# Fitting a minibinder to a Pseudomonas DUF2501 protein

Let's begin with a tryptophan, the only one in our target, a DUF2501 domain-containing protein from Pseudomonas. It belongs to a largely helical site where methionines and other oily side chains lie alongside charged ones. Facing that site is a 69-residue minibinder with three helices.

Here is the target: MKTASLILAMAAAFGTHSLAHAEGQDAATLKGIYDNGRNMSGLIKSCVDKGFLKADSTENANKMAAFVGNMPGDFDKRDGDKNEQSGRKGEVFTDGEYKSLESNLPPNLTLKQWCEQADQGMREGLKRVGL

And here is the starting binder: MMSEFLKIVREHMSKVKESPQKYEEFKKEFIKKVDELLPIYDSKDVKSIAIIVDFALEGGVPVLKKQAQ

This is the structural model for those sequences.
Amino acid sequence: MKTASLILAMAAAFGTHSLAHAEGQDAATLKGIYDNGRNMSGLIKSCVDKGFLKADSTENANKMAAFVGNMPGDFDKRDGDKNEQSGRKGEVFTDGEYKSLESNLPPNLTLKQWCEQADQGMREGLKRVGL
Amino acid sequence: MMSEFLKIVREHMSKVKESPQKYEEFKKEFIKKVDELLPIYDSKDVKSIAIIVDFALEGGVPVLKKQAQ
């Protein structure tokens, strides 16, 4: 059983103040969100291409891609197009790797069901910020 | 202020990666923390990042759960 209590010690080691020396972790966090968000935008579009979602899901995916690209702060956006294109081919970006989404779904979750659930989460998120 | 929010995001993402079977529990905790911050910060940046984080995570969570088994 793996413990997560190491987080508290690392927080103390990296400082507990909003100072410039913490910006490297922030940039890495923003890059991770950006990379995964661009990948998810592509995955939603692959769902539309397969006929599992309606075409307005493409518009919503573009809104989400724009949100990740406009996050405040300085972070590396160079992988964005690659991650989105991989998603368009049905590959999920997880743990630094591209993996076939459909081949890696649990039993009893079809690709169509995954698409519908991801789309619902996207729409709920957009509604929460008034879009 | 933004660094404080991003620390919360980083902790959430780390928890989900390490224990994806508990994602629904972690999501409820994350949403609660975000909702407590929104009135204080009154920041579009916090709202934008919050919706993006779960969007980015929910797509991969079923895959992470399968790989953890």

Every structure and outcome you will meet is a prediction, with no experimental measurement behind it. Each trial mutates the best design so far, which I call the parent sequence, and is ranked against it. Mutations always belong to the binder, and the residues they touch belong to the target.

## Trial 1: F55I

Binder F55, on helix 3, nestles among target G37, M40, I44, M64 and M122. Checked in silico, F55I looks like a wash, so the parent sequence stays. Isoleucine touches just M122 and G125, and the pose shifts. New helix 1 contacts with target Q25 and T29 may offset the loss of the ring.

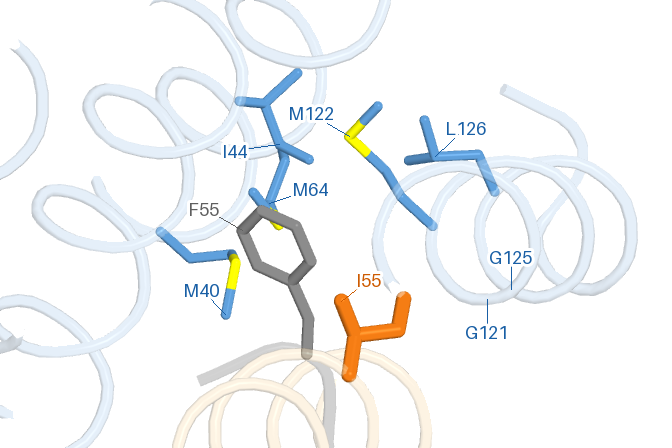
F55I beside target M40, M64, M122 and G125, with the old side chain gray, the new one orange and target residues blue. Each close-up shows one of several predicted models, with close polar atoms joined by dashes; the discussion ignores those that don't recur across predictions.

## Trial 2: E4T+R10H+D45I

On helix 1, E4 has no steady partner, while R10 lies along target Q25, hydrogen-bonds to T29 and forms a salt bridge with D26. D45, on helix 3, touches target P72. If E4T+R10H+D45I goes ahead, the parent sequence is predicted to be by far the better binder. The variant has no reliable pose. Histidine is shorter than arginine and mostly uncharged, so I suspect R10H, though the mutations are not separated here.

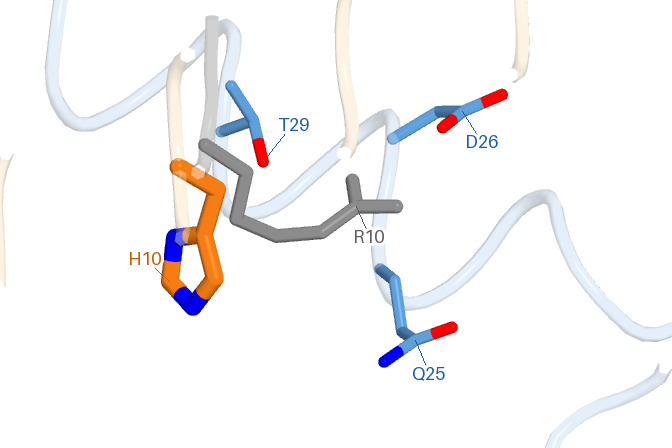
R10H near target Q25, D26 and T29, with the variant laid onto the earlier design's pose.

## Trial 3: R10I

Now we change only R10, the partner of target Q25, D26 and T29. The R10I variant, set against the parent sequence, is a far weaker predicted binder. Again, no dependable pose emerges. An isoleucine side chain offers neither charge nor hydrogen bonds, which suggests that arginine's polar grip helps position the whole binder.

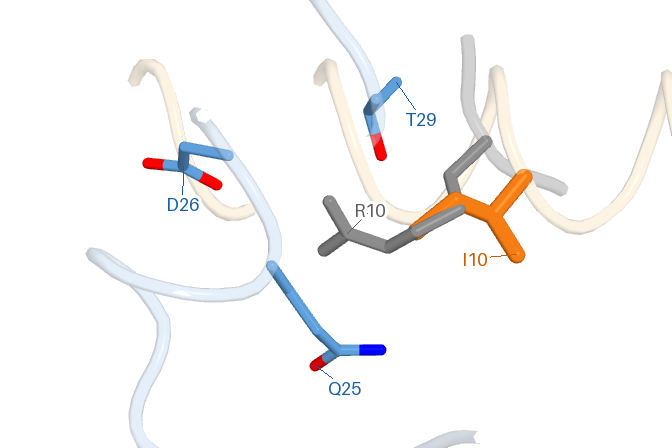
R10I with target Q25, D26 and T29.

## Trial 4: F55V+V63Y

F55 occupies the hollow around target M40, M64 and M122, and V63, further along helix 3, touches target N104. In silico, F55V+V63Y looks like a downgrade. In a shifted pose, valine meets M40, G121 and M122, while tyrosine reaches T94, K99 and N104. Valine may underfill the hollow, but isoleucine is tolerated there, so tyrosine could also be responsible.

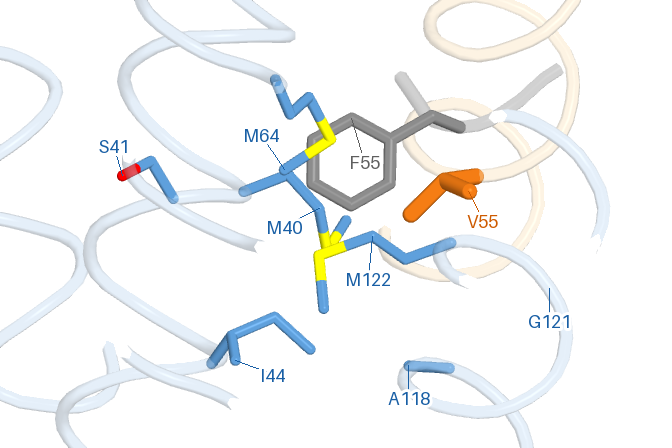
F55V among target M40, I44, M64, G121 and M122.

## Trial 5: E11V+I31R

E11, on helix 1, has no regular target contact, and I31, on helix 2, only grazes target R128. If E11V+I31R goes ahead, we expect the parent sequence to be outperformed, so both mutations are carried forward. Yet valine finds no partner, and arginine still only grazes R128. The contacts don't explain this gain.

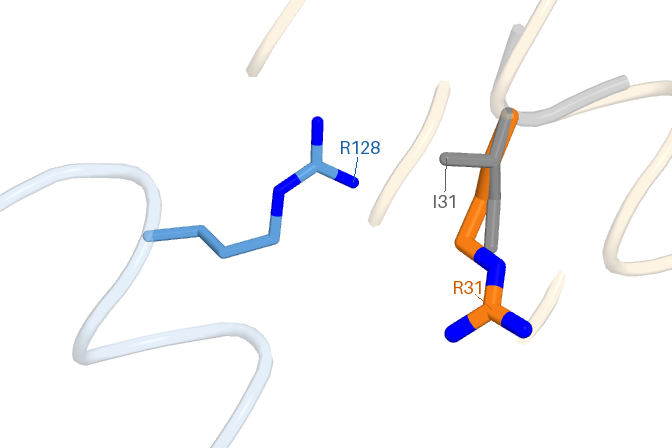
I31R next to target R128.

## Trial 6: V11E+F26L+A56I

Here position 11 returns to glutamate. Neither V11 nor helix 2's F26 holds the target, while A56, on helix 3, rests against target N36. The V11E+F26L+A56I variant is a far stronger predicted binder, and it becomes the parent sequence.

Isoleucine covers target N36 and G37, and the other mutated positions still make no steady contact. Elsewhere, binder V9 gains target I33. A larger, branched side chain plausibly fills space that alanine leaves open, although we cannot credit A56I alone.

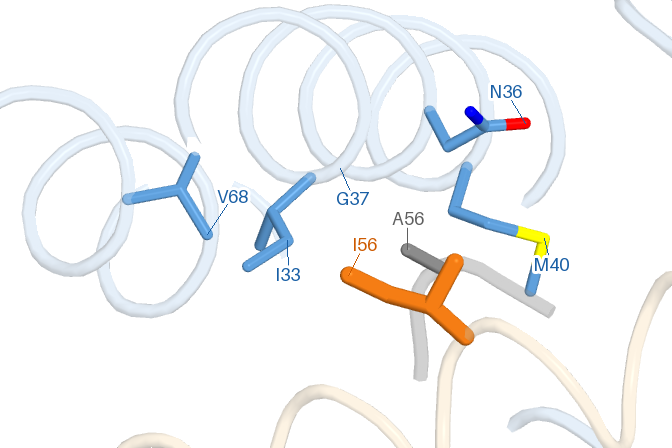
A56I facing target I33, N36, G37 and M40.

## Trial 7: V9L+L64E+K66E

V9, on helix 1, touches target T29 and I33. On helix 3, L64 brushes target T94, and K66 lies against N104 and L105, hydrogen-bonding to the backbone of S103 and L105. Checked computationally, V9L+L64E+K66E looks like a large downgrade. The pose shifts, and L9 keeps the old partners, but neither glutamate engages. Glutamate cannot donate lysine's hydrogen bonds, though added negative charge or bulk at position 9 could also be the trouble.

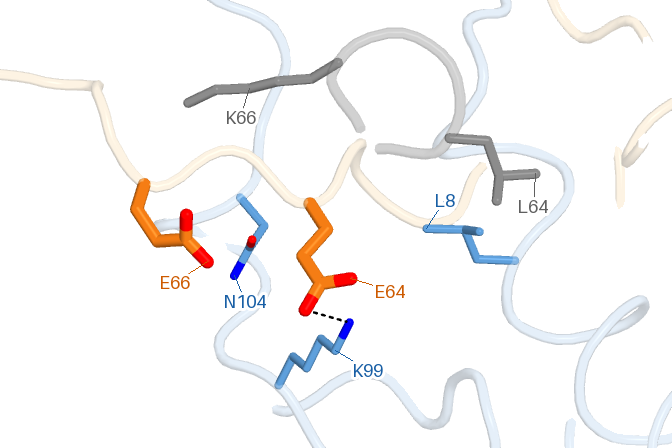
K66E and L64E near target K99 and N104, with the old binder laid onto the new pose.

## Trial 8: G60L

G60 sits in helix 3 without a steady target contact. If G60L goes ahead, the parent sequence is predicted to be outperformed, and we carry it forward. Leucine reaches target M40. Binder K47 also gains a hydrogen bond to the backbone of target R128, while V9 lets go of T29 and I33. Covering an oily methionine probably helps, as may leucine's greater preference for a helix.

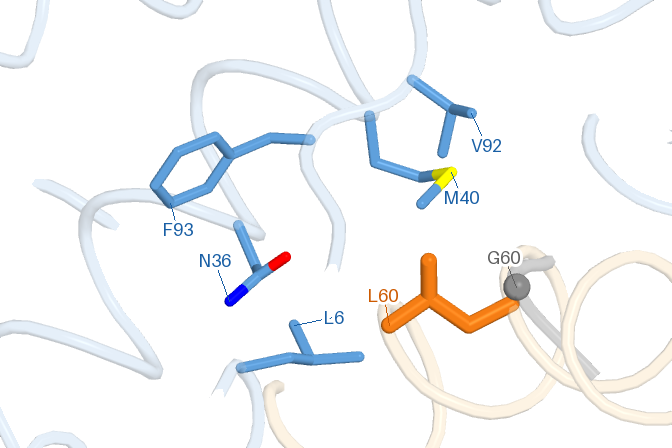
G60L near target N36, M40, V92 and F93.

## Trial 9: L6M+K17R+K66G

On helix 1, L6 touches target D26 and L30, and K17 pairs with D95. K66 lies along the target's N104 to P106 stretch. The L6M+K17R+K66G variant is computed to be an equivalent binder, so the parent sequence stays. Methionine adds T29, arginine keeps the salt bridge, and glycine all but loses contact. Either K66's contacts are dispensable, or the other mutations compensate.

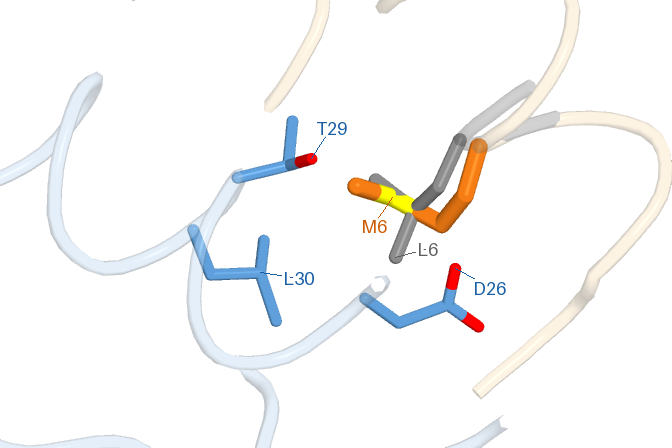
L6M against target D26, T29 and L30.

## Trial 10: R31K+F55M+L64S

By now binder R31 forms a salt bridge with target E124, close to the like charge of R128. F55 fills its hollow, and L64 skims target T94. In silico, R31K+F55M+L64S looks like a severe downgrade. Lysine and serine have no steady partners, and in a shifted pose methionine meets M64, M122 and G125 but misses M40 and I44. Losing the salt bridge and the ring together may be what costs so much.

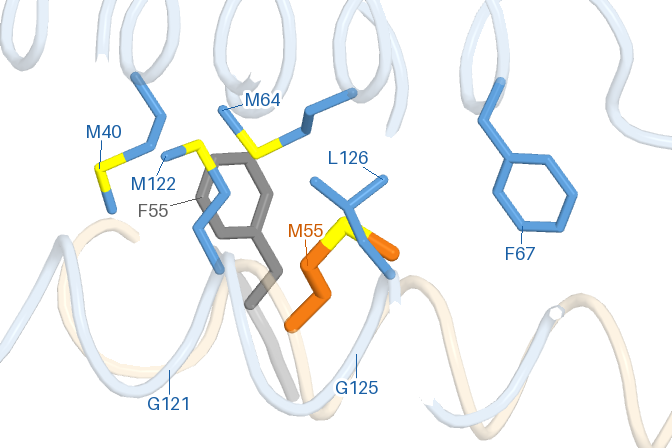
F55M among target M40, M64, M122 and G125.

## Trial 11: I51Y+I56W+Q69F

On helix 3, I51 contacts target F67, G125 and R128, and I56 contacts I33 and N36. The binder's terminal Q69 grazes target P106 and P107. If I51Y+I56W+Q69F goes ahead, the parent sequence is expected to be much the better binder. Tyrosine retains only R128, tryptophan only N36, and phenylalanine nothing steady. Bigger side chains touch less here, perhaps because the rings cannot fit where the isoleucines do.

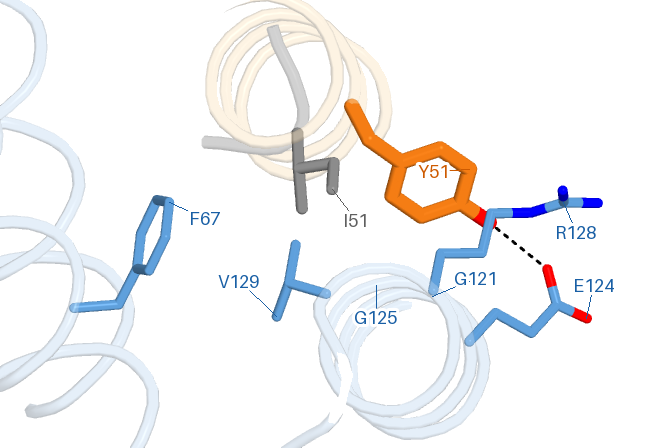
I51Y beside target F67, G125, R128 and V129.

## Trial 12: R31N+I56K+G59M

R31 pairs with target E124, I56 leans on I33 and N36, and the backbone of G59 hydrogen-bonds to our target tryptophan, W114. The R31N+I56K+G59M variant, set against the parent sequence, is a weaker predicted binder. Asparagine loses the salt bridge and lysine loses I33. Methionine keeps the backbone bond and settles against W114, Q117 and A118, but any benefit seems outweighed by those losses.

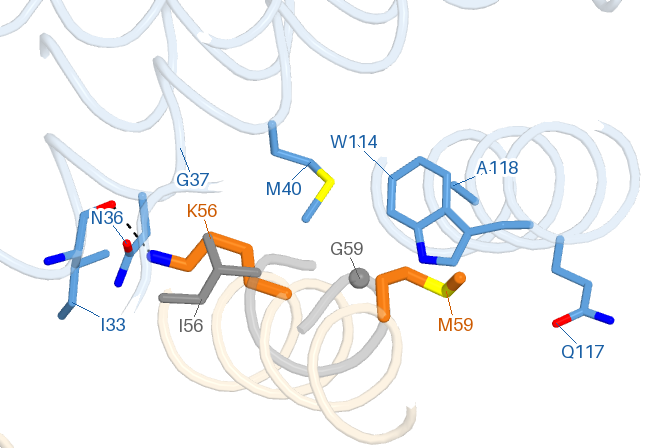
I56K and G59M with target I33, N36, W114, Q117 and A118.

## Trial 13: I49W+I56M

I49, early in helix 3, touches target M71 and P72, while I56 touches I33 and N36. Modelled together, I49W+I56M looks like a downgrade. Both positions keep their partners, with tryptophan adding F67 and methionine adding G37, so these contacts don't explain the drop. Binder K47 does lose its hydrogen bond to target R128, which may contribute.

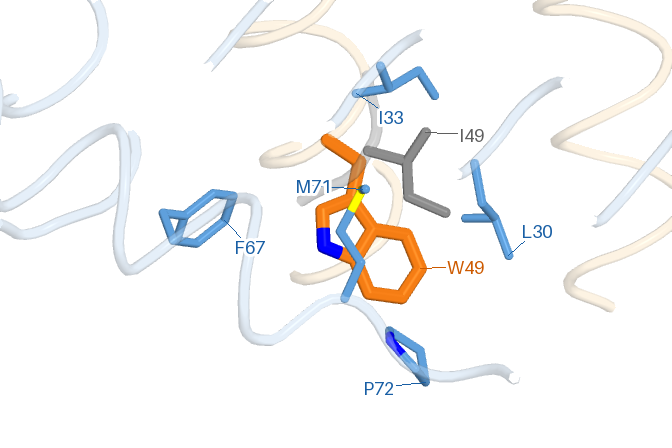
I49W near target F67, M71 and P72.

## Trial 14: K66L

K66 runs along target N104, L105 and P106 and hydrogen-bonds to the L105 backbone. If K66L goes ahead, the parent sequence is predicted to be matched, so it stays. Leucine retains only N104. That hydrogen bond apparently adds little, making its loss an unlikely sole explanation for trial 7.

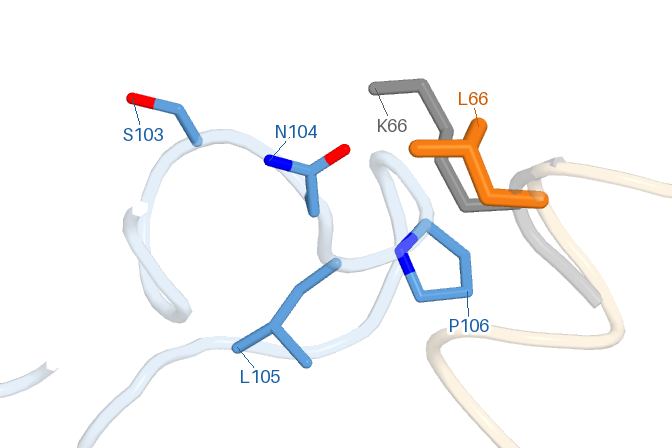
K66L alongside target S103, N104, L105 and P106.

## Trial 15: V63I+Q67E

Late in helix 3, V63 now touches target V92, and Q67 brushes T94, D95 and K99. The V63I+Q67E variant is an equivalent predicted binder and is not kept. Isoleucine adds L101. Glutamate forms a salt bridge with K99 but also approaches the negative D95, so attraction and repulsion may cancel.

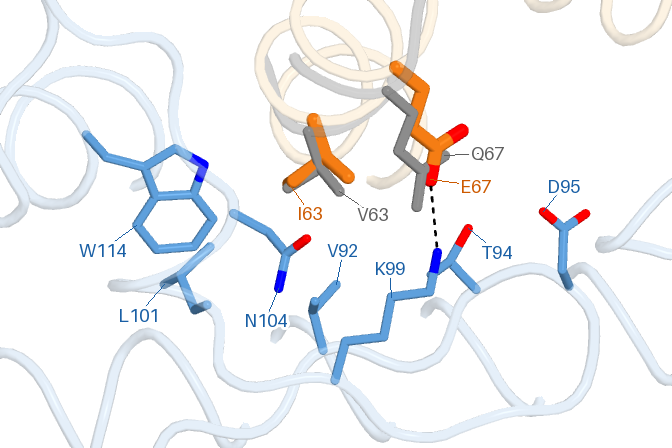
V63I and Q67E with target V92, D95, K99 and L101.

## Trial 16: S14W

S14, on helix 1, has no steady target partner. Checked in silico, S14W looks like a wash, and we keep serine. Contacts elsewhere reshuffle, but tryptophan finds no lasting partner either. Its large surface presumably earns nothing without something to rest on.

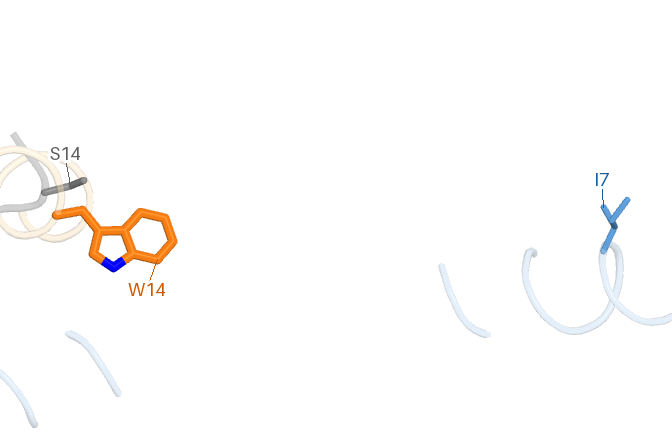
S14W with target I7.

## Trial 17: K17H

K17 makes a salt bridge to D95, in a target loop. If K17H goes ahead, we expect it to match the parent sequence, which therefore stays. Histidine hydrogen-bonds to D95, as does binder Q67. This aspartate seems content with polar partners, even without a salt bridge.

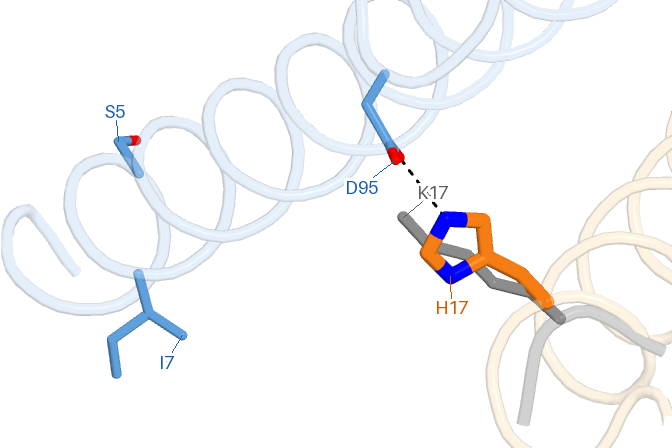
K17H near target S5, I7 and D95.

## Trial 18: S48T+V53M

On helix 3, S48 meets target F67 and V53 meets I33. The S48T+V53M variant is modelled as an equivalent binder and is left behind. Threonine adds P72, while methionine stays on I33. Both probably do much the same job as the residues they replace.

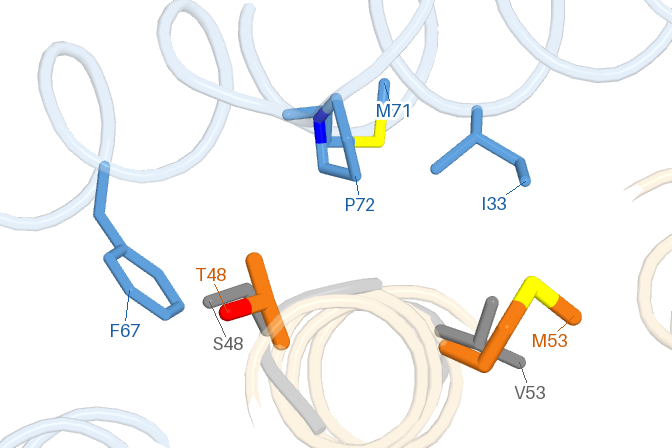
S48T and V53M beside target I33, F67, M71 and P72.

## Trial 19: K66R

K66 contacts target N104, L105 and P106, with a hydrogen bond to the L105 backbone. In silico, K66R looks like a wash, so lysine stays. Arginine keeps those neighbors without the hydrogen bond, again suggesting that the bond is optional.

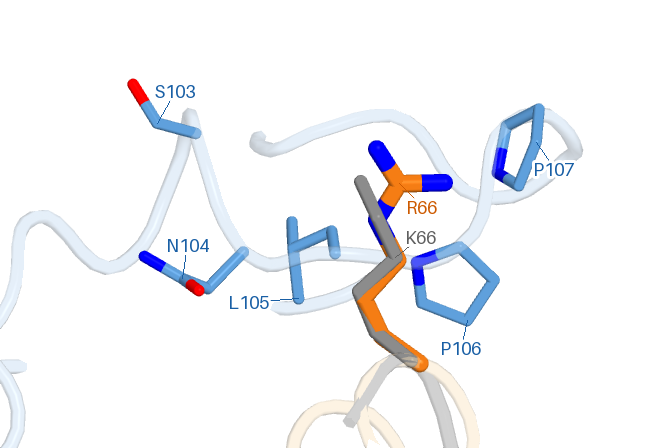
K66R alongside target N104, L105 and P106.

## What this target wants

The best design overall carries F26L+I31R+A56I+G60L. It is predicted to bind far better than the start, with a confidently modelled interface.

Here is its sequence: MMSEFLKIVREHMSKVKESPQKYEELKKEFRKKVDELLPIYDSKDVKSIAIIVDFILEGLVPVLKKQAQ

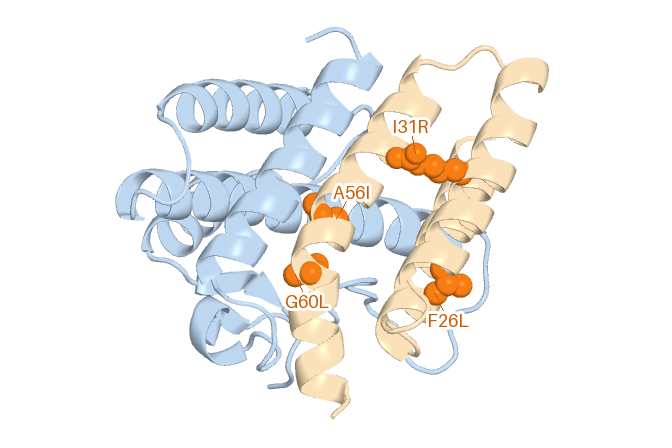
The whole final complex, with the target pale blue, the binder pale orange and side chains that differ from the start as orange spheres.

So what do the predictions favor? First, arginine at binder position 10, facing target D26 and T29. Both variants that replace it lose a reliable pose.

Second, they favor a well-fitted hydrophobic face on helix 3. Binder I49, I51, I52 and V53 cover the patch around target I33, F67 and M71, and F55 fills the methionine-lined hollow, though isoleucine is tolerated there in the starting design. Leucine at 60, against target M40, is the one gain traced to a single mutation. Isoleucine at 56 and, on helix 2, arginine at 31 opposite target E124 also look favored, but that evidence comes from combined mutations.

There is freedom at binder position 17, which accepts histidine, and at 66, which accepts leucine or arginine. The predictions argue for caution with bulky aromatics at 49, 51 and 56, lysine at 56, and glutamates at 64 and 66, although none of those is tested alone.